The target was a FeoA family protein from Candidatus Colimorpha enterica.

Target sequence: MTRKMSELKPGQSGRVTELHNTGDIRRRLLDLGFTPGSVVRCIGKSPLGDPTAFSVKGTVIAVRRADSEKITVAAEERKDNYR

Starting nanobody, numbered sequentially along the chain: QVQLQESGGGLVQAGGSLRLSCAASGQTSGIFLMGWFRQAPGKEREFVALIFWSNGGTYYADSVQGRFTISRDNAETTVYLQMNSLKPEDTAVYYCAAIALDDSEVIVTFQYWGQGTQVTVSS

Predicted structure:
């Protein structure tokens, strides 16, 4: 059920589960709202494929693949009352 | 340093149309994307639309998809937001914003913002 944030396609959302980033980059990502439990949405990719724009906490942030591949997300699933 | 100036806001009746413009000036060569956000009274600022500068790729918030169109001027660093089928809930201050990339930056958020232009949609 988890996958890399870098694997989200435009329009897809995921809930952050873990960050494997380290150092100043990890701190920066946490400050920007990439925290466990937060919902992120892939807005789109540059035509060259990198960076990717993500929506989180009401803002849009460009993140390079080298960093977004170190964040794991659980895919947002539609809640079904029968499940 | 980039400066952004919006224009085109105003009062319009529901169902009407309005076109916003945003002109970028200064050191514009590094612009990666430009976009529009909006903020209604008492609400958080929300994403509306963006355009990637290199090839014109566009993305929209679900609430405006099919009604709003972002575009750019090929000859100038200017973006437009064409707003059709306007609803009272589209009433907000609309902000132009830009991301510019630097060789060394890894994580970039919107750095440049206009002062906003008011859009009011009456019933």
């Amino acid at each position: 059920m988890t996958r890399k944030m870098s694997e989200l396609k435009p329009g897809q959302s995921g809930r952050v589960t873990e960050l494997h980033n380290t150092g100043d980059i990890r701190r920066r990502l946490l400050d920007l709202g990439f925290t466990p439990g937060s919902v992120v949405r892939c807005i789109g990719k540059s035509p060259l494929g990198d960076p990717t724009a993500f929506s989180v906490k009401g803002t849009v942030i460009a993140v390079r693949r080298a960093d977004s591949e170190k964040i794991t997300v659980a895919a947002e699933e539609r809640k079904d009352n029968y499940r | 340093q980039v400066q952004l100036q919006e224009s085109g806001g105003g009062l319009v009746q529901a169902g009407g149309s309005l076109r916003l413009s945003c002109a970028a000036s200064g050191q514009t060569s590094g612009i990666f994307l430009m976009g529009w956000f909006r903020q209604a009274p008492g609400k958080e600022r929300e994403f509306v639309a963006l355009i990637f500068w290199s090839n014109g790729g566009t993305y929209y918030a679900d609430s405006v998809q099919g009604r709003f169109t972002i575009s750019r001027d090929n000859a100038e660093t200017t973006v437009y937001l064409q707003m059709n089928s306007l609803k009272p809930e589209d009433t907000a201050v609309y902000y132009c914003a830009a991301i510019a990339l630097d060789d060394s930056e890894v994580i970039v958020t919107f750095q440049y913002w206009g002062q906003g232009t008011q859009v009011t949609v009456s019933s």

All structures and binding effects here were computed, not measured, and may be mistaken.

The first variant combined Phe52→Tyr, Ser54→Asp and Tyr59→Arg in the binder's CDR2, and in silico it lowered affinity relative to the starting design. Phe52 had rested against the target's Gly44 and Lys45, Tyr59 had covered Ile43, and Ser54 had grazed Pro47. The variant could not be placed reliably on the target, so the loss could not be traced to any one contact.

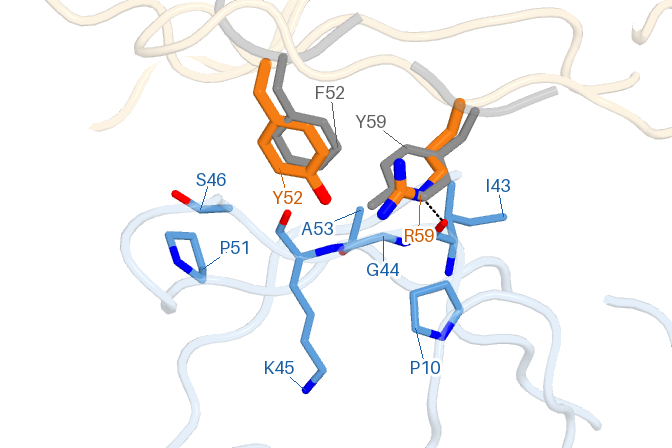
Phe52→Tyr and Tyr59→Arg, with old side chains in gray, new ones in orange, and target residues including Ile43, Gly44 and Lys45 in blue. Here and below, any dashes link polar atoms that lie close in one sampled model; some don't hold up in repeat predictions, and the text doesn't count them.

Relative to the running best, still the starting design, Phe52→Tyr alone was predicted to disfavor complex formation. No dependable structure emerged, but the only addition was a hydroxyl, which suggested that the site beside target Gly44 and Lys45 preferred an unsubstituted ring.

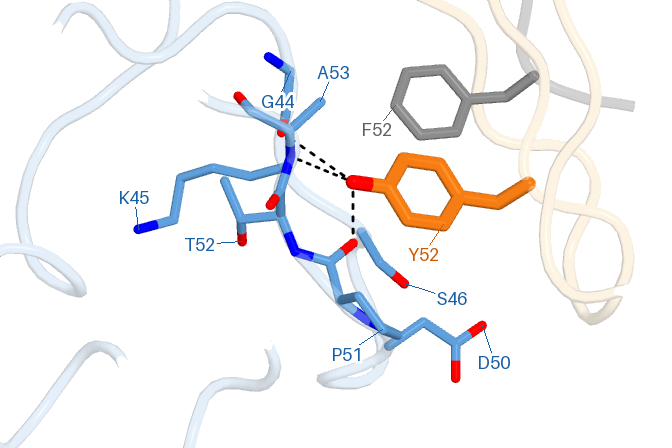
Phe52→Tyr beside target Gly44, Lys45, Ser46 and Ala53.

Phe32→Ile, in CDR1, was a predicted regression from the running best. The ring had lain against target Ser46, Pro51 and Ala62. A β-branched side chain may have fitted that surface poorly, although the model was too uncertain to show it.

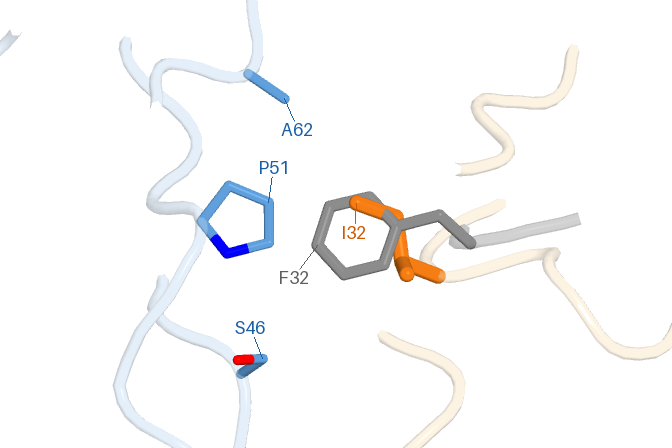
Phe32→Ile with target Ser46, Pro51 and Ala62.

With Ile99→Trp in place in CDR3, the binder was predicted to underperform the running best. Isoleucine had only brushed target Val60 and Ala62. The much larger indole may have lacked room, but its position could not be established.

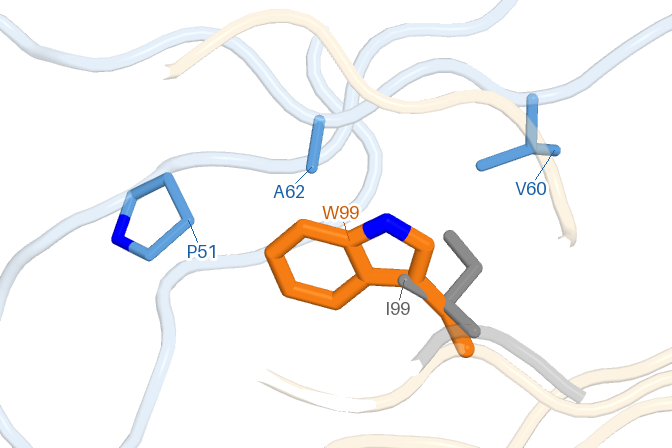
Ile99→Trp near target Pro51, Val60 and Ala62.

In silico, Leu33→Ile, Leu50→Glu and Thr109→Leu together lowered affinity sharply. The binder's Leu33 had lightly touched target Ala53, Leu50 had met Ile43 and Val60, and Thr109 had hydrogen-bonded to the Val60 backbone. A carboxylate facing hydrophobic residues and a lost hydroxyl were both plausible costs, but neither was isolated and no trustworthy complex was obtained.

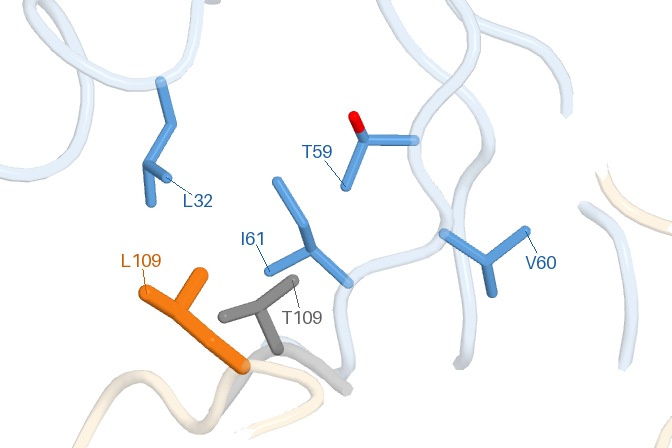
Thr109→Leu with target Leu32, Thr59, Val60 and Ile61.

Relative to the running best, Phe32→Gly, Tyr59→Phe and Ile107→Leu were computed to disfavor complex formation. They altered the binder at separate sites: near target Pro51, over Ile43, and against the helix bearing Arg28 and Leu29. The new binding geometry was unresolved, leaving the result unexplained.

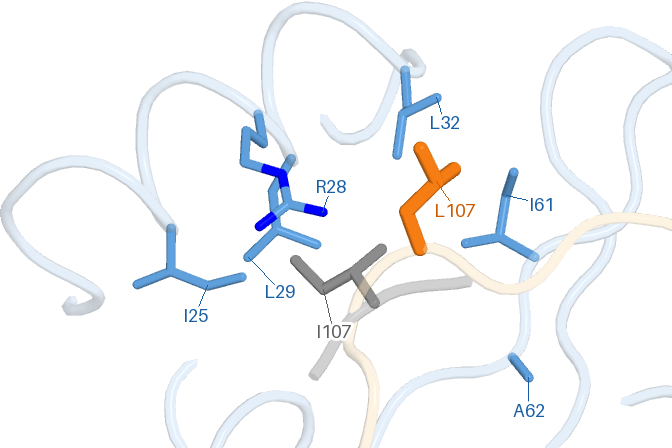
Ile107→Leu beside target Ile25, Arg28, Leu29 and Leu32.

Phe32→Gly, Ser54→Glu and Val106→Thr brought essentially no predicted change from the running best. Gly32 gave up the ring's contacts, and Glu54 merely skimmed target Ser46 and Leu48. Where valine had leaned on target Ile25 and Asp67, Thr106 hydrogen-bonded to Asp67 and paired backbones with Arg64. Gains and losses may have cancelled, and the starting design was retained.

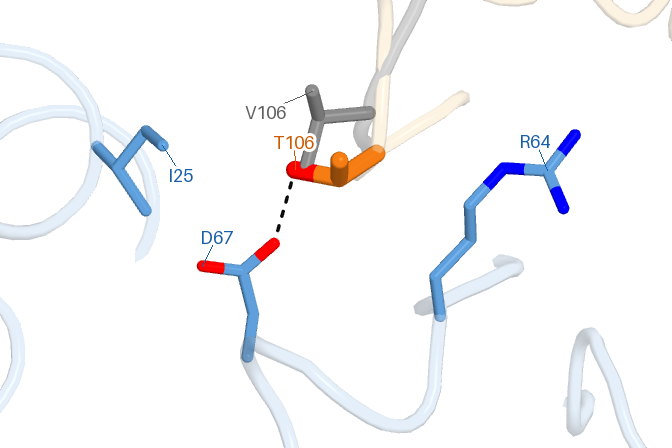
Val106→Thr with target Ile25, Arg64 and Asp67.

With Phe32→Ile, Asn55→Val and Tyr59→Phe in place, the modelled binder underperformed the running best. The original residues had touched the target around Pro51, Pro47 and Ile43, respectively, and their replacements could not be located with confidence. Phe32→Ile had been unfavorable alone and might have accounted for the decline.

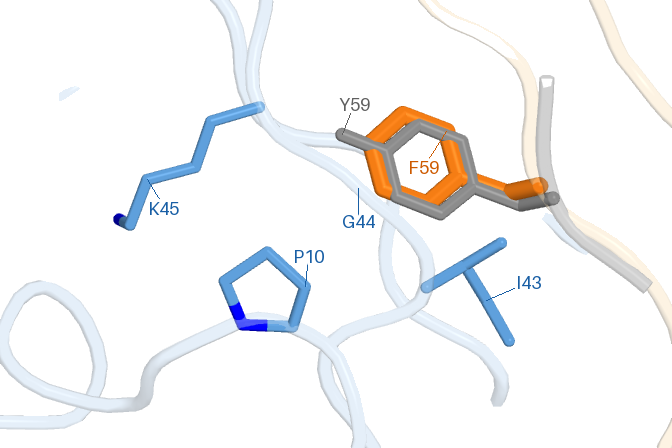
Tyr59→Phe near target Pro10, Ile43, Gly44 and Lys45.

In silico, Asp102→Arg in CDR3 left affinity about the same. Aspartate had made no persistent contact, while arginine made a backbone hydrogen bond with target Arg64. Such a bond need not depend on charge, which may explain why the reversal mattered so little. It was not kept.

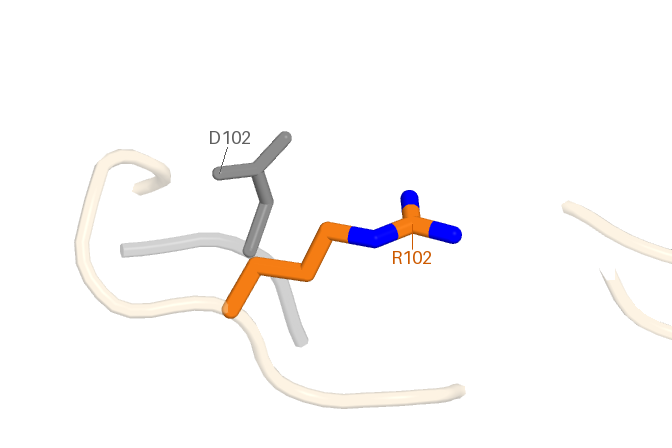
Asp102→Arg, with no target residue near enough to be drawn.

Relative to the running best, Leu50→Ser in CDR2 was predicted to leave complex formation largely unaffected. Leucine had contacted target Ile43 and Val60, whereas serine scarcely reached Ile43. That packing apparently contributed little, and a small neutral substitute was tolerated, though not adopted.

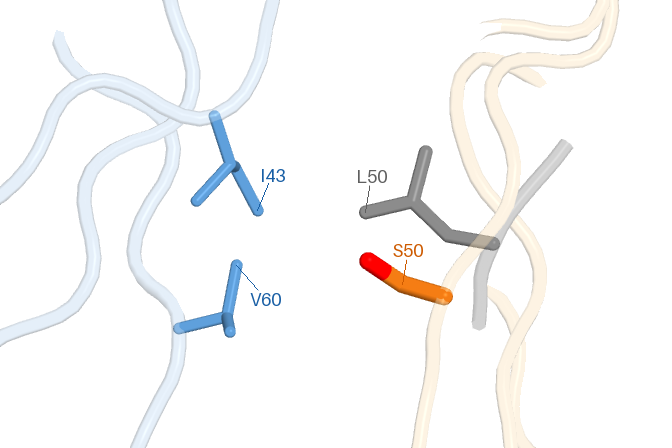
Leu50→Ser with target Ile43 and Val60.

Asn55→Met, also in CDR2, was a predicted improvement on the running best. Asparagine had only grazed Pro47 in a target loop, but methionine settled against it. A flexible, nonpolar side chain probably suited the proline ring better than an amide did. The mutation was carried forward.

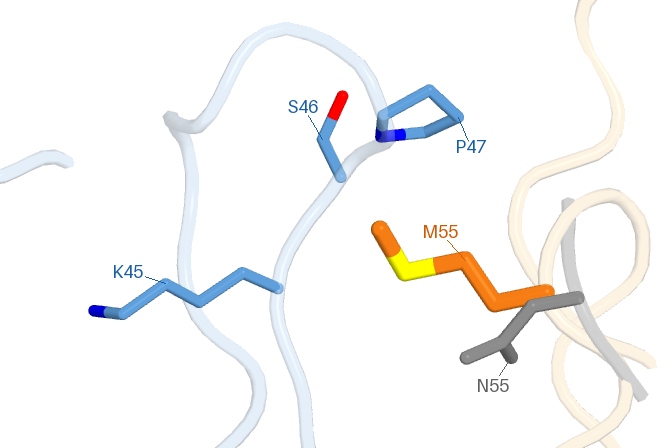
Asn55→Met near target Lys45, Ser46 and Pro47, with the old binder laid onto the new pose.

With Leu33→Ser in place in CDR1, the binder was expected to underperform the new running best. Leucine had made only glancing contact with target Ala53 and Val60, and the variant yielded no reliable structure. Those contacts hardly explained the loss; leucine may instead have supported the binder's own loops.

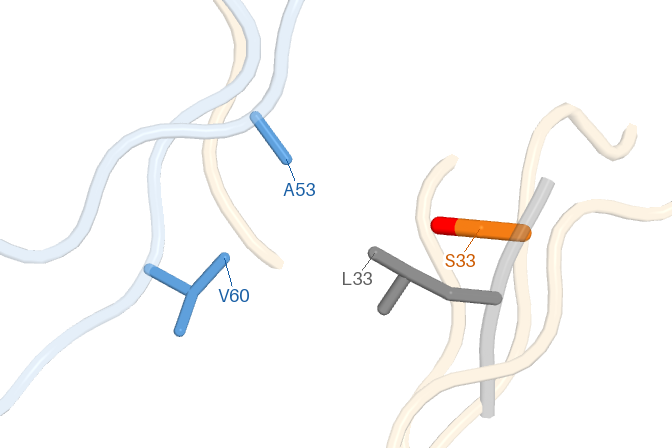
Leu33→Ser near target Ala53 and Val60.

In silico, Val106→Thr on its own raised affinity. In the running best, this CDR3 valine had rested on target Ile25 and Arg64. Threonine stayed against Arg64, formed a backbone-to-backbone hydrogen bond with it, and hydrogen-bonded to Asp67. Similar in shape to valine, it offered the carboxylate a polar partner and probably helped align the two backbones. Thr106 joined Met55 in the running best.

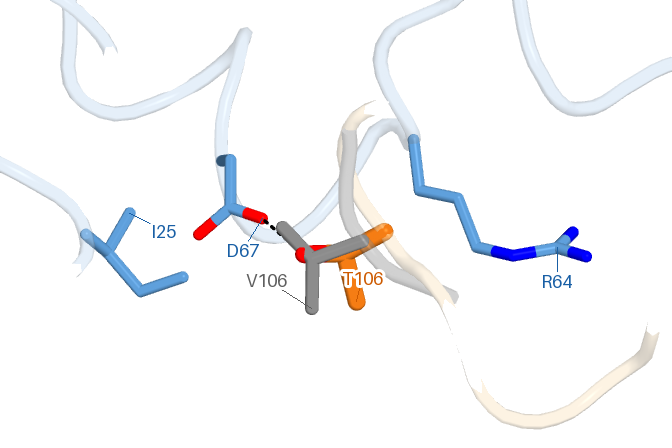
Val106→Thr beside target Ile25, Arg64 and Asp67.

Relative to the running best, Tyr59→His, Thr106→Asn and Ile107→Leu were predicted to disfavor complex formation. Asn106 preserved the hydrogen bonds to target Arg64 and Asp67, and Leu107 extended isoleucine's contacts to target Leu32 and Val63. His59, however, kept only Ile43 from a broader target patch that had included Arg41 and Val60. The smaller ring was a plausible cause, though it was not tested alone.

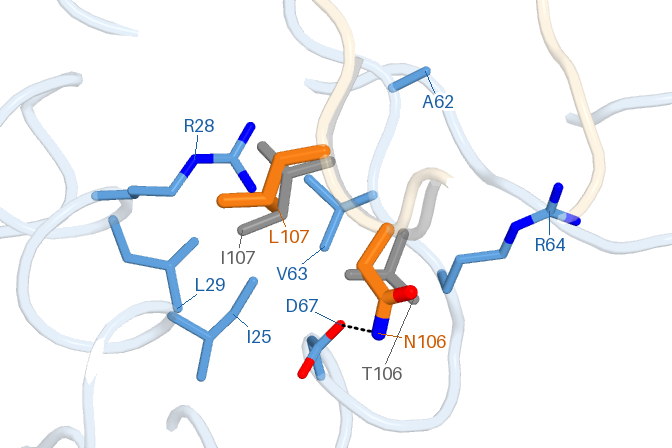
Ile107→Leu and Thr106→Asn with target Ile25, Arg28, Leu29, Arg64 and Asp67.

Phe32→Met, Glu105→Gln and Phe110→Gln amounted to a computed regression from the running best. Met32 touched only target Pro51, where the ring had spanned Lys45, Ser46, Ala53 and Ala62. In CDR3, Gln105 lost a backbone hydrogen bond to target Arg64, and Gln110 lost the packing against Val60. The binder shifted, bringing its framework Phe37 onto the target while Leu50 and Phe52 shed contacts. Any of these changes could have contributed.

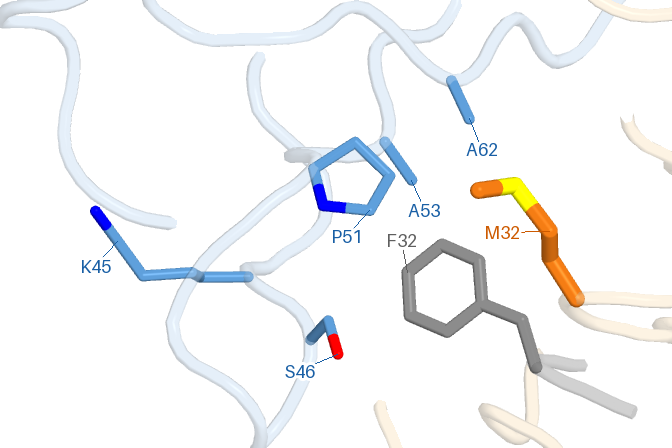
Phe32→Met among target Lys45, Ser46, Pro51, Ala53 and Ala62.

With Phe52→Tyr in place, this time alongside Met55 and Thr106, the modelled binder fell far short of the running best. Phenylalanine had lain against target Ile43, Gly44 and Ala53. Tyrosine instead ran along Gly44 to Pro47 and hydrogen-bonded to the backbones of Gly44 and Ala53. Those bonds may not have repaid the cost of stripping water from the hydroxyl and leaving Ile43.

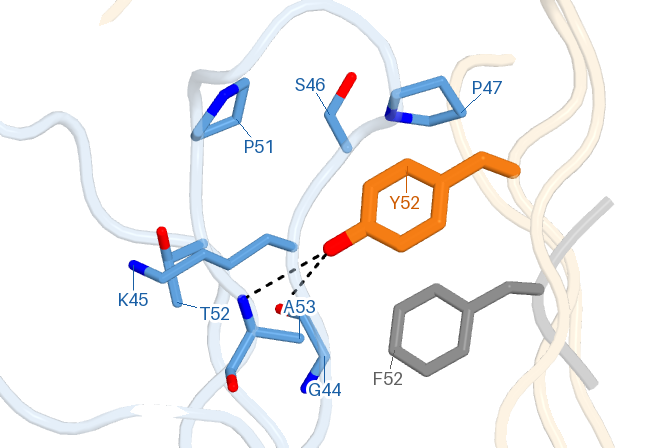
Phe52→Tyr with target Gly44, Lys45, Ser46, Pro47 and Ala53.

In silico, Phe32→Gly, Ser54→Glu and Val108→Phe together raised affinity by a wide margin. Phe108, in CDR3, kept valine's backbone pairing with target Ala62 and added packing against Ala62 and Arg64. Gly32 made no lasting contact, and Glu54 lay against target Leu48, where serine had met Pro47. The binder repositioned, with framework Phe37 reaching target Val60 and Phe47 covering Ile43 and Val60, while Leu50 and Phe52 gave up some packing.

The earlier neutral variant containing Gly32 and Glu54 hinted that Phe108 mattered, perhaps by using space vacated by the Phe32 ring. No variant isolated its effect, however, and all three mutations were carried forward.

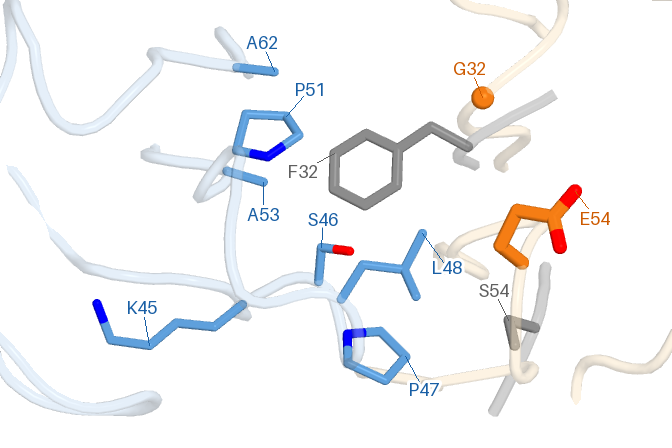
Phe32→Gly and Ser54→Glu with target Ser46, Pro47, Leu48, Pro51 and Ala62.

Relative to the new running best, Asp102→Glu was predicted to leave complex formation about the same. Both residues made a backbone hydrogen bond with target Arg64, although the neighboring binder residue Asp103 lost its salt bridge to that arginine. As with the earlier charge reversal, the side chain at position 102 seemed to matter little, and aspartate stayed.

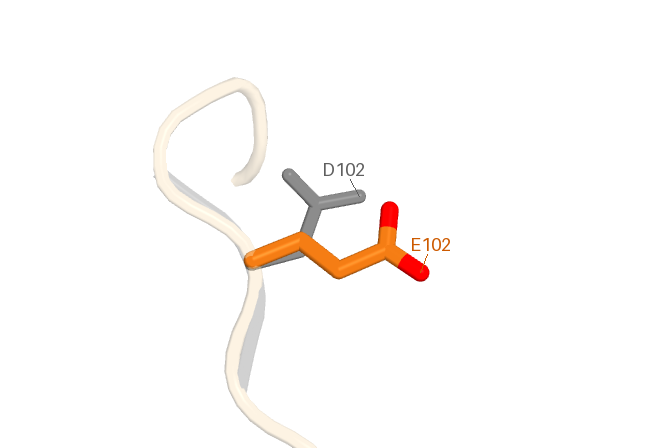
Asp102→Glu, with no target residue lying close enough to appear.

Tyr59→Asp was a large predicted regression from the running best. Tyrosine had covered target Pro10, Ile43 and Gly44 and hydrogen-bonded to the Lys45 backbone. Aspartate retained only the contacts with Ile43 and Gly44. It was probably too short to span the patch, and its charge was likely ill suited to the hydrophobic Ile43. Tyrosine was kept.

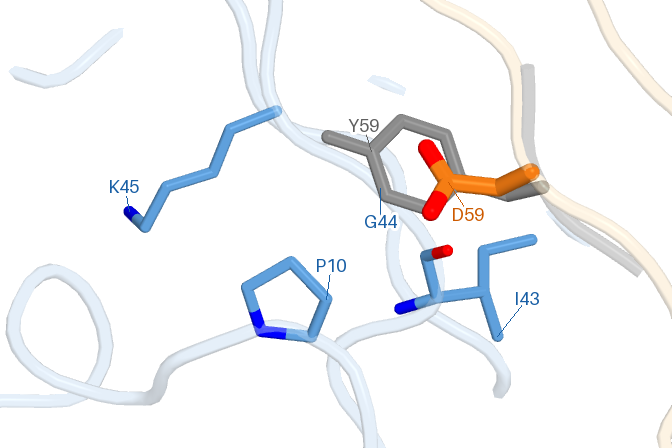
Tyr59→Asp with target Pro10, Ile43, Gly44 and Lys45.

The best design overall carried Phe32→Gly, Ser54→Glu, Asn55→Met, Val106→Thr and Val108→Phe. It was predicted to bind far better than the starting nanobody, and its interface was modelled with confidence.

Final sequence: QVQLQESGGGLVQAGGSLRLSCAASGQTSGIGLMGWFRQAPGKEREFVALIFWEMGGTYYADSVQGRFTISRDNAETTVYLQMNSLKPEDTAVYYCAAIALDDSETIFTFQYWGQGTQVTVSS

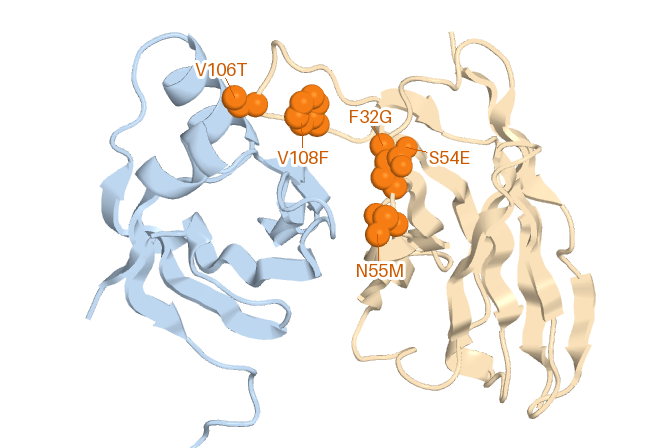
The whole final complex, with the target in pale blue, the binder in pale orange, and side chains that differ from the start as orange spheres.

The predictions favored a binder whose CDR3 paired backbones with the target at Ala62 and Arg64. Threonine at binder position 106 added a hydrogen bond to target Asp67, and an aromatic ring at 108 was favored in combination with Gly32 and Glu54. Nearby, the binder's nonpolar Ile107 lay on the target helix at Ile25, Arg28 and Leu29, while its acidic Asp103 and Glu105 formed salt bridges with target Arg64 and Arg28, respectively. Binder phenylalanines at 37, 47 and 110 gathered around target Val60. In CDR2, the preferred side chains were phenylalanine at 52, a flexible hydrophobe at 55 against target Pro47 and Leu48, and tyrosine at 59 over target Ile43.

The predictions argued most strongly against tyrosine at binder position 52 and aspartate at 59, and also against isoleucine at 32, serine at 33 and tryptophan at 99. Position 102 tolerated either charge, and position 50 accepted serine, but neither offered a predicted gain.